# Designing a minibinder for a *Limosilactobacillus reuteri* transposase family protein

Target sequence: MDNDTRTLLNLTDPHLNFPHHWLKYKTIKKVRLAQISCTLSYTPRACPNCGVINRGQILKYGFYQAKHKYGQFRAQPLMLLVKTQRFQCPDCHTTFNATSYLF

Starting binder sequence: QRFDRVRVFEQGAMWVVAGENTARGRRAPLLARPLSDGSLEVRPSPRRATGRVARFRAEEFAGRDLREVLAEIFAALLN

The two are predicted to dock like this:
């Protein structure tokens, strides 16, 4: 995704990464829909469940696929398909997801 | 010492306020989330939550460093 498109769509979270083929269209119930795919990931600073500070022990733990209605793209409804990084905390034995202020 | 250090991190959609304690385990973190009206929602972690959700209006922390404000809130809730 080029910077002009990212700015126009207000996709300002730097933790969003877009694949080379980030845009596709599909028709659902006779409505054409724009779909933008991305990955949301970062290195967590702390576990939000138990408060342990991350010194390298918090592991990536697969992904959760999230779908978000995100306004319009070229006058068509836009859906963000966000591959959201999951993490596992070894100290409290729980999992948590990356989050973004955009959703 | 209860905590070696209180740390404030911006992480994803929220601020995580955590204490590190090498001798007595960890206190559950506070999670702070800015709301669209400019207020700040502060709550304990949902997995260990026995505390209440608190909401701070923008004027209560205007002109102050948010990291400093969150550290003060964390310290106050220890008492």
């Amino acid at each position: 995704m080029d910077n002009d498109t990212r700015t126009l769509l207000n996709l300002t979270d730097p933790h969003l990464n877009f694949p080379h083929h980030w845009l596709k269209y599909k028709t659902i119930k006779k409505v054409r829909l724009a779909q933008i795919s991305c990955t949301l990931s970062y290195t967590p600073r702390a576990c939000p469940n138990c408060g342990v500070i991350n010194r390298g022990q918090i592991l990536k733990y697969g992904f959760y696929q999230a779908k978000h209605k995100y306004g319009q793209f070229r006058a068509q409804p836009l859906m963000l398909l966000v591959k959201t990084q999951r993490f596992q905390c070894p100290d409290c034995h729980t999992t948590f997801n990356a989050t973004s202020y955009l959703f | 010492q209860r905590f070696d250090r209180v740390r404030v991190f911006e992480q994803g959609a929220m601020w995580v306020v955590a204490g590190e304690n090498t001798a007595r385990g960890r206190r559950a973190p506070l999670l702070a989330r800015p709301l669209s009206d400019g207020s700040l929602e502060v709550r304990p972690s949902p997995r260990r939550a026995t505390g209440r959700v608190a909401r701070f209006r923008a004027e209560e922390f205007a002109g102050r460093d948010l990291r400093e404000v969150l550290a003060e809130i964390f310290a106050a809730l220890l008492n």

All structures and binding outcomes here come from computation, and none has been measured.

## Mutant 1

What do G12A, E20K, L31Y and R47L do to the starting binder? Its G12 grazes target Y42 and T99, while E20 packs on target I53 and forms a salt bridge with R55. Binder L31 rests on target P48, and R47 on target N49.

Prediction: The mutant is predicted to bind much more weakly, with no reliable pose. Lysine would put a positive charge beside target R55, but any of the mutations could be responsible. The starting design remains the running best.

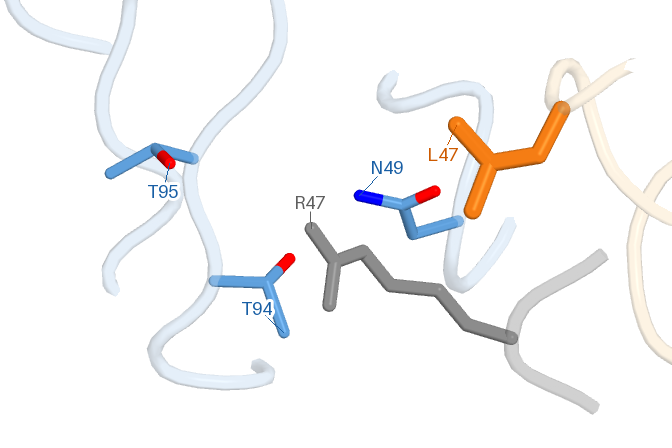
R47L laid onto the earlier pose near target N49, T94 and T95, with the old side chain gray, the new one orange and target residues blue. Only one of the repeated predictions is pictured each time, with dashes for its possible hydrogen bonds; the discussion ignores those that don't recur across predictions.

## Mutant 2

How does the binder fare with G19L, A28G, S45I and R47L? G19 has no steady contact, and A28 brushes target C50. Binder S45 hydrogen-bonds to the backbone of target P48 and N49, and both S45 and R47 pack on N49.

Prediction: Much weaker binding is predicted, and the pose is uncertain. Isoleucine lacks serine's hydrogen-bonding hydroxyl, which may account for part of the loss. The mutations are dropped.

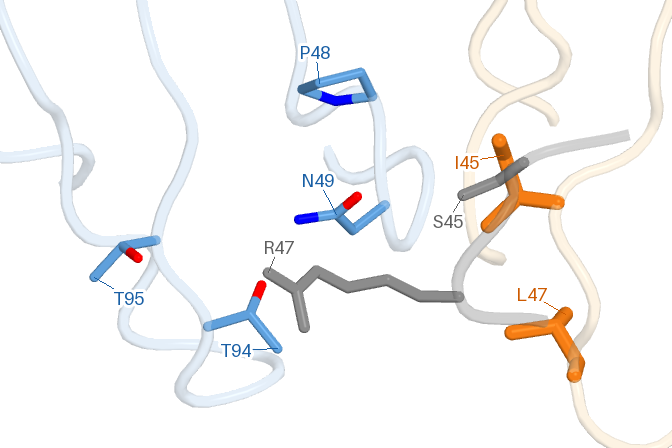
S45I and R47L laid onto the earlier pose, near target P48, N49, T94 and T95.

## Mutant 3

What follows from Q11T and M14F? Binder Q11, in the first strand, packs on target Y42 and P44 and hydrogen-bonds to the backbone of R45 and A46. Binder M14 makes no lasting contact.

Prediction: This pair is predicted to bind far more weakly and is set aside. No dependable pose emerges. Threonine is probably too short to reach the backbone as glutamine does, though M14F may also contribute.

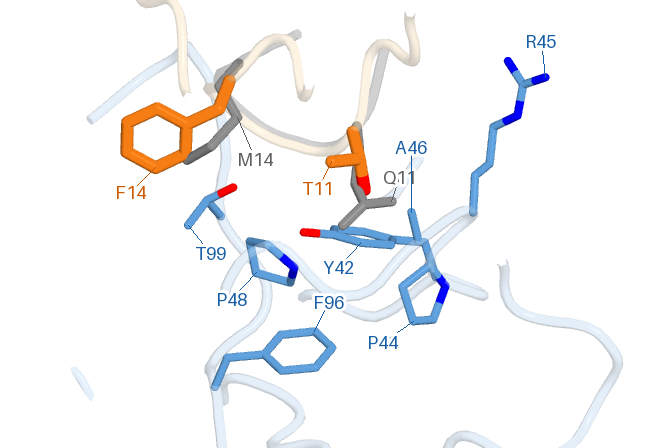
Q11T and M14F, with target Y42, P44, R45, A46 and F96.

## Mutant 4

What about Q11R, A13D, A18N and R47H? Binder Q11 bonds to the backbone of target R45 and A46. Binder A13 lies against target T99 and S100, its backbone hydrogen-bonded to T99. Binder A18 packs on target G51, and R47 on target N49.

Prediction: The binder is predicted to bind much more weakly, and it cannot be placed with confidence. Larger polar groups may fit poorly where the alanines sit close to the target, and arginine cannot copy glutamine's amide. Nothing is kept.

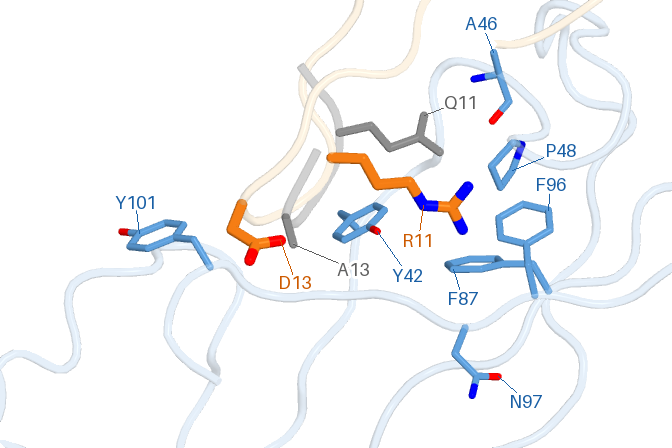
Q11R and A13D laid onto the earlier pose, near target Y42, A46, F96 and Y101.

## Mutant 5

How do A13D, R26K, P29R and S45A affect binding? Binder A13 meets target T99 and S100. Binder R26 bonds to the backbone of target C50, packs on V52 and pairs with D91. Binder P29 covers target P48 through G51, and S45 bonds to the backbone of target P48 and N49.

Prediction: Far weaker binding is predicted, without a trustworthy pose. Losing the serine hydroxyl or crowding the target loop with arginine could each be costly. The running best stands.

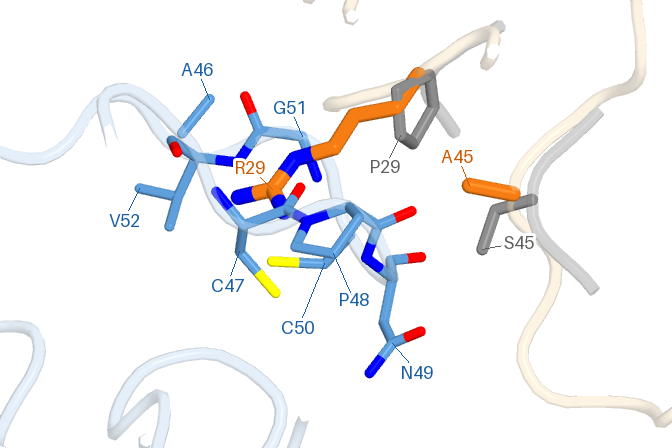
P29R and S45A laid onto the earlier pose, beside the target loop from A46 to V52.

## Mutant 6

What happens with F9W and R47H? Binder F9, in the first strand, packs on target R45, A46 and I53, while binder R47 lies on target N49.

Prediction: The mutant is predicted to bind much more weakly and is discarded. Binder W9 keeps target R45 and A46 but loses I53, and H47 leaves target N49 for C92 and T94. Binder A13 also loses target S100. The larger ring may sit less well, but its effect cannot be separated from that of histidine.

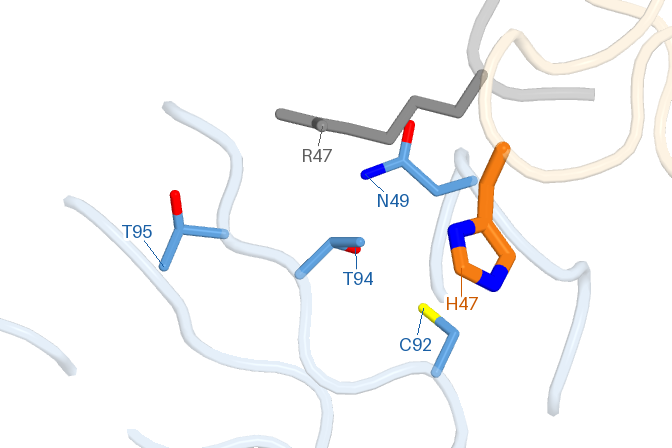
R47H, with target N49, C92, T94 and T95.

## Mutant 7

What comes of F9N, P29M, S45R and R47P? Binder F9 packs on target R45, A46 and I53, and P29 on target P48 through G51. Binder S45 bonds to the backbone of target P48 and N49, and R47 touches N49.

Prediction: These mutations are predicted to make the binder bind far more weakly, and are dropped. M29 preserves proline's contacts, but N9 reaches only target R45. The new arginine at binder position 45 loses the hydrogen bonds, and P47 has no steady partner. Binder Q11 loses target Y42, while binder R67 nears the like-charged target R45. These costs probably add up.

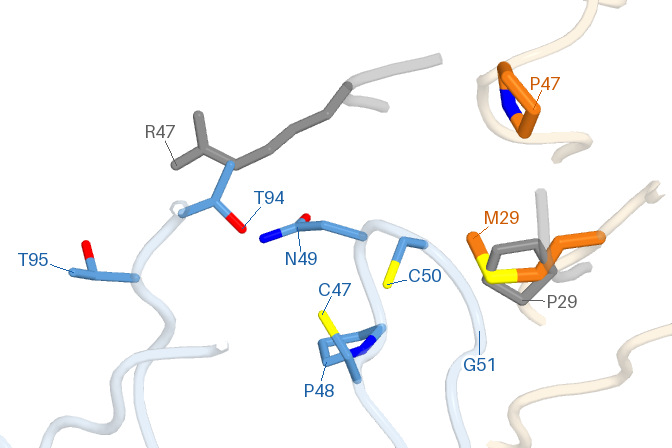
P29M and R47P, with target C47 through G51, T94 and T95.

## Mutant 8

What is the effect of R47E and R48F? Both sit in a binder loop, where R47 packs on target N49 and R48 has no steady contact.

Prediction: The mutant is predicted to bind more tightly and becomes the running best, carrying both mutations forward. E47 still packs on target N49, and F48 has no steady contact, so the mutated residues' contacts do not explain the gain. Elsewhere, binder R27 gains packing on target V52 and a salt bridge with D91, while P29 loses target N49. The benefit may be indirect.

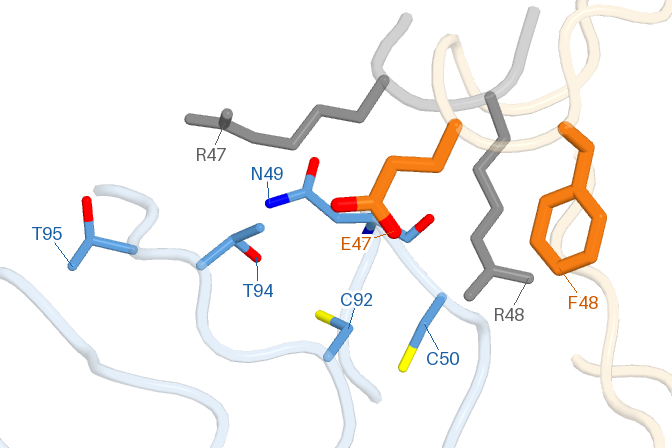
R47E and R48F, with target N49, C50, C92 and T94.

## Mutant 9

Do V8A and T22P change anything? Neither binder V8, in the first strand, nor T22, in a loop, steadily touches the target.

Prediction: Binding is predicted to stay about the same, so the running best is retained. The new residues also stay clear of the target. Binder A28 gains packing and a backbone hydrogen bond with target G51, and R26 gains target I53. Meanwhile binder R7 loses target I53, and F9 loses target A46 and I53. The gains and losses may cancel.

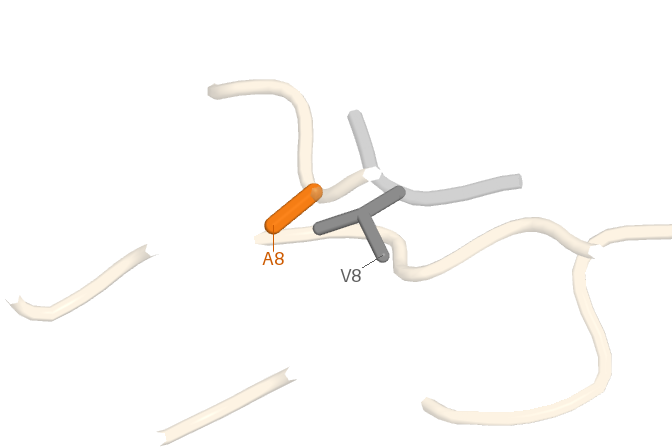
V8A, with no target residue close enough to be drawn.

## Mutant 10

Where do F9M, A13N, L31Y and F48M lead? Binder F9 packs on target R45, A46 and I53, A13 on target T99 and S100, and L31 on target P48. Binder F48 has no steady partner.

Prediction: This mutant is predicted to bind more weakly and is not kept. The pose shifts: M9 loses target A46, N13 trades its contacts for packing and a hydrogen bond with target Y101, Y31 only skims target A46 through P48, and M48 stays free. Binder Q11 loses target P44 and its bond to A46, and V16 loses target P48. New contacts from binder E10 and Q11 to target R45 apparently fail to compensate.

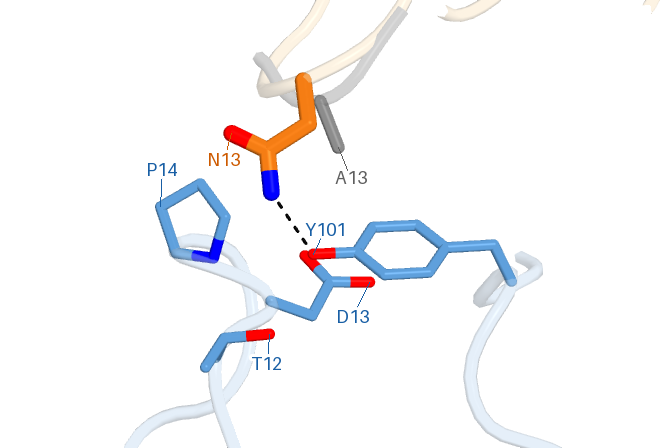
A13N near target T12, D13, P14 and Y101, with the old binder laid onto the new pose.

## Mutant 11

How does the running best respond to F9Y and A13R? Binder F9 rests on target R45, A46 and I53, and A13 on target T99 and S100.

Prediction: It is predicted to bind much more weakly, with no convincing pose, so neither mutation stays. Tyrosine brings a hydroxyl to a partly hydrophobic patch, and arginine may be too large for alanine's place.

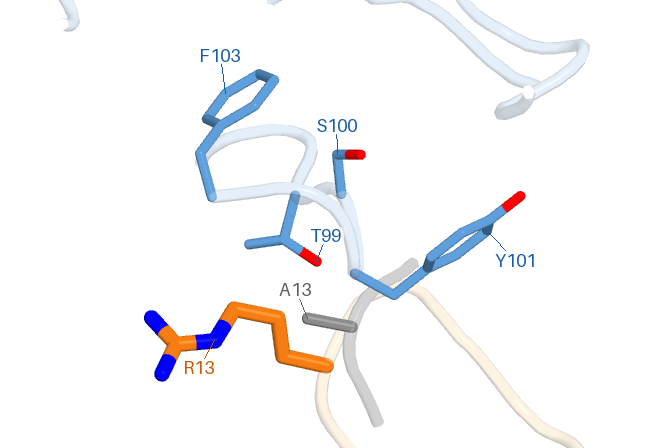
A13R, with target T99, S100, Y101 and F103.

## Mutant 12

What if F9Y is paired with A13L? Again, binder F9 packs on target R45, A46 and I53, and A13 on target T99 and S100.

Prediction: The pair is predicted to bind far more weakly, lacks a reliable pose and is dropped. Charge at binder position 13 cannot explain both this result and the previous one. Bulk there could, as could the shared F9Y.

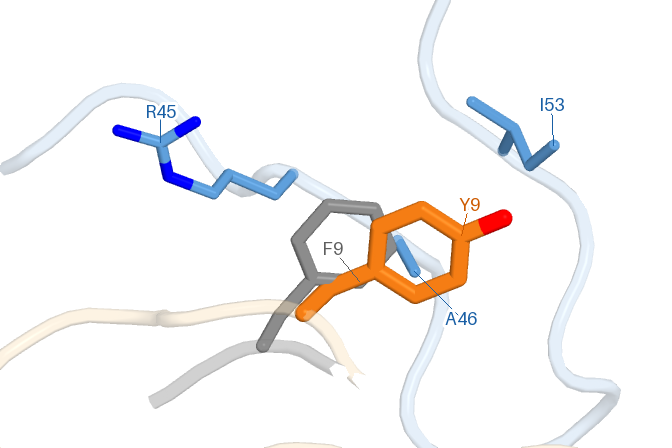
F9Y, with target R45, A46 and I53.

## Mutant 13

What do F3Y, V8A, P29A and E47R bring? Binder F3 and V8 make no steady contact. Binder P29 packs on target P48, C50 and G51, and E47 on target N49.

Prediction: Tighter binding is predicted, and this mutant becomes the running best with all its mutations. Y3 and A8 remain off the interface, and A29 lightly touches target C47 through G51. The restored binder R47 packs on target N49 and C50, and S45 regains its bond to the backbone of target P48. Alanine may let the target loop settle closer, but no mutation is tested alone.

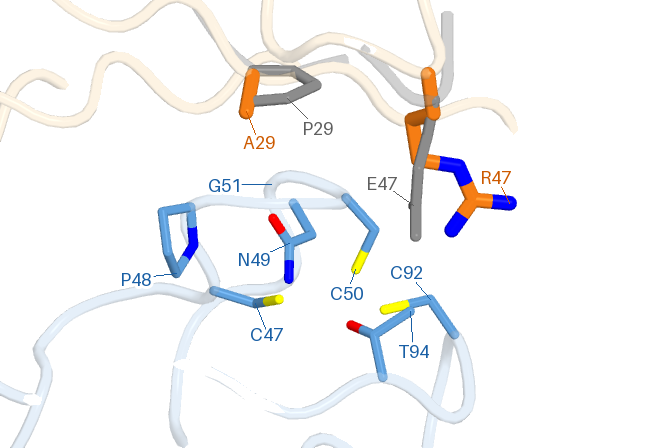
P29A and E47R, with target C47 through G51, C92 and T94.

## Mutant 14

Do R7Q and S36P matter? Binder R7 now only grazes target I53, and S36 sits in a loop without steady contact.

Prediction: The mutant is predicted to bind about as tightly, and the running best stays. Q7 grazes target I53 too, and P36 has no steady partner, suggesting that these positions contribute little.

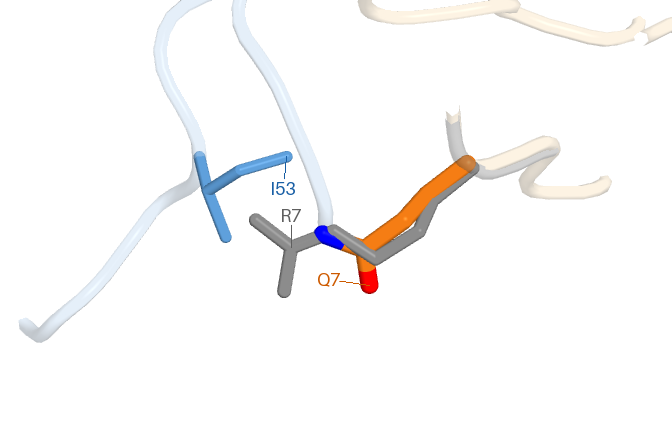
R7Q beside target I53.

## Mutant 15

What results from R7L, V16D, A29Q and R47F? Binder R7 brushes target I53, V16 packs on target P48, A29 skims target C47 through G51, and R47 packs on target N49 and C50.

Prediction: The binder is predicted to bind much more weakly, and its placement is uncertain. Aspartate would press a charge against the nonpolar ring of target P48, a plausible cost among several. The mutations are discarded.

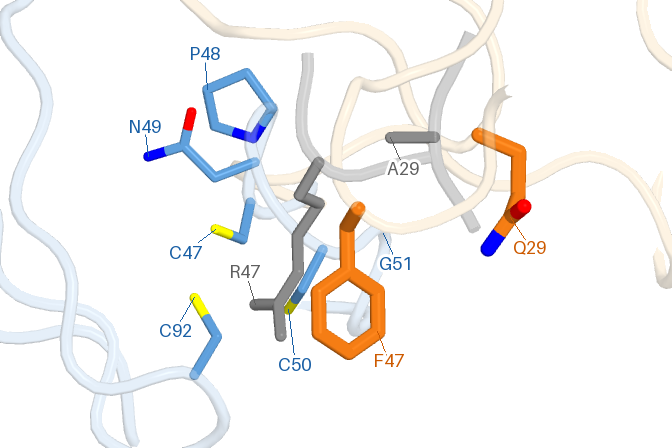
R47F and A29Q laid onto the earlier pose, near target C47 through G51 and C92.

## Mutant 16

How do P46R and F48H fare? Binder P46 has no steady contact, while binder F48 packs on target C50 in the running best.

Prediction: No real change in binding is predicted, so the running best remains. Binder R46 stays free. H48 keeps target C50 and adds a hydrogen bond to the backbone of N49, and binder A29 gains packing on target P48. Either ring seems acceptable here, and added contacts need not improve the prediction.

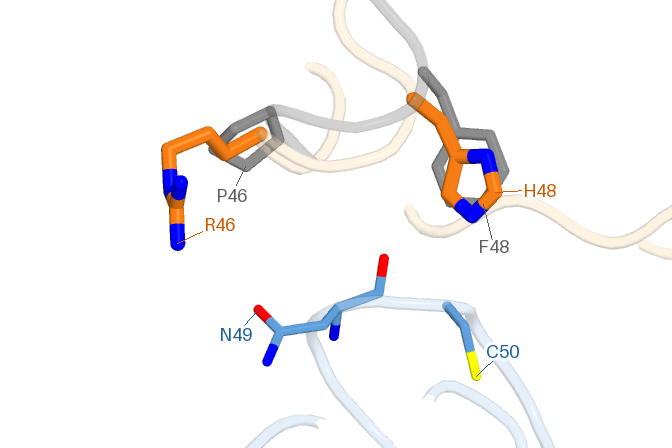
F48H and P46R, with target N49 and C50.

## Mutant 17

What do F9L, G12A, V16S and A29L do? Binder F9 packs on target R45, A46 and I53, and G12 grazes target Y42 and T99. Binder V16 rests on target P48, and A29 skims target C47 through G51.

Prediction: This mutant is predicted to bind far more weakly and is not kept. It has no dependable pose. Leucine at position 9 and serine at 16 offer less nonpolar surface, while the other mutations may crowd the target.

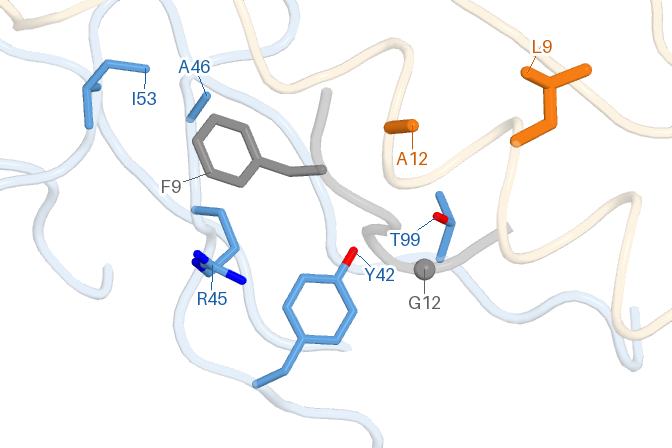
F9L and G12A laid onto the earlier pose, near target Y42, R45, A46, I53 and T99.

## What this target wants from a binder

Mutant 13 is the overall best. It differs from the start by F3Y, V8A, P29A and R48F, and is predicted to bind much more tightly, with a confidently modelled interface.

Final binder sequence: QRYDRVRAFEQGAMWVVAGENTARGRRAALLARPLSDGSLEVRPSPRFATGRVARFRAEEFAGRDLREVLAEIFAALLN

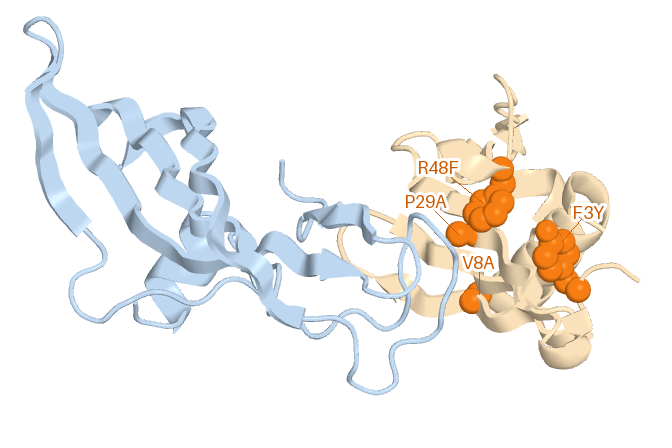
The final complex, with the target pale blue, the binder pale orange and side chains that differ from the start shown as orange spheres.

The predictions favor a binder whose strands lie against the target's loops, chiefly from Y42 to I53. Every mutant combines mutations, so the preferences at single positions are inferences.

At binder position 9, they favor phenylalanine against target R45, A46 and I53. At position 11, they favor glutamine, whose amide reaches the backbone of target R45 and A46. Small residues suit binder positions 12, 13 and 18, with A13 against target T99 and S100 and A18 against target G51. Every mutant that changes one of these positions is predicted to bind more weakly.

Around target P48, the predictions favor nonpolar binder V16 and L31, a compact residue at 29, and S45 to hydrogen-bond to the target backbone. Binder R27 supplies a positive charge for target D91 and packs on V52. Binder R47 and a ring at 48, phenylalanine or histidine, cover target N49 and C50, though glutamate at 47 also appears in an improved design.

The predictions argue against adding bulk at the close-fitting small residues, putting polar groups against target P48, or removing the side chains that bond to the target's backbone.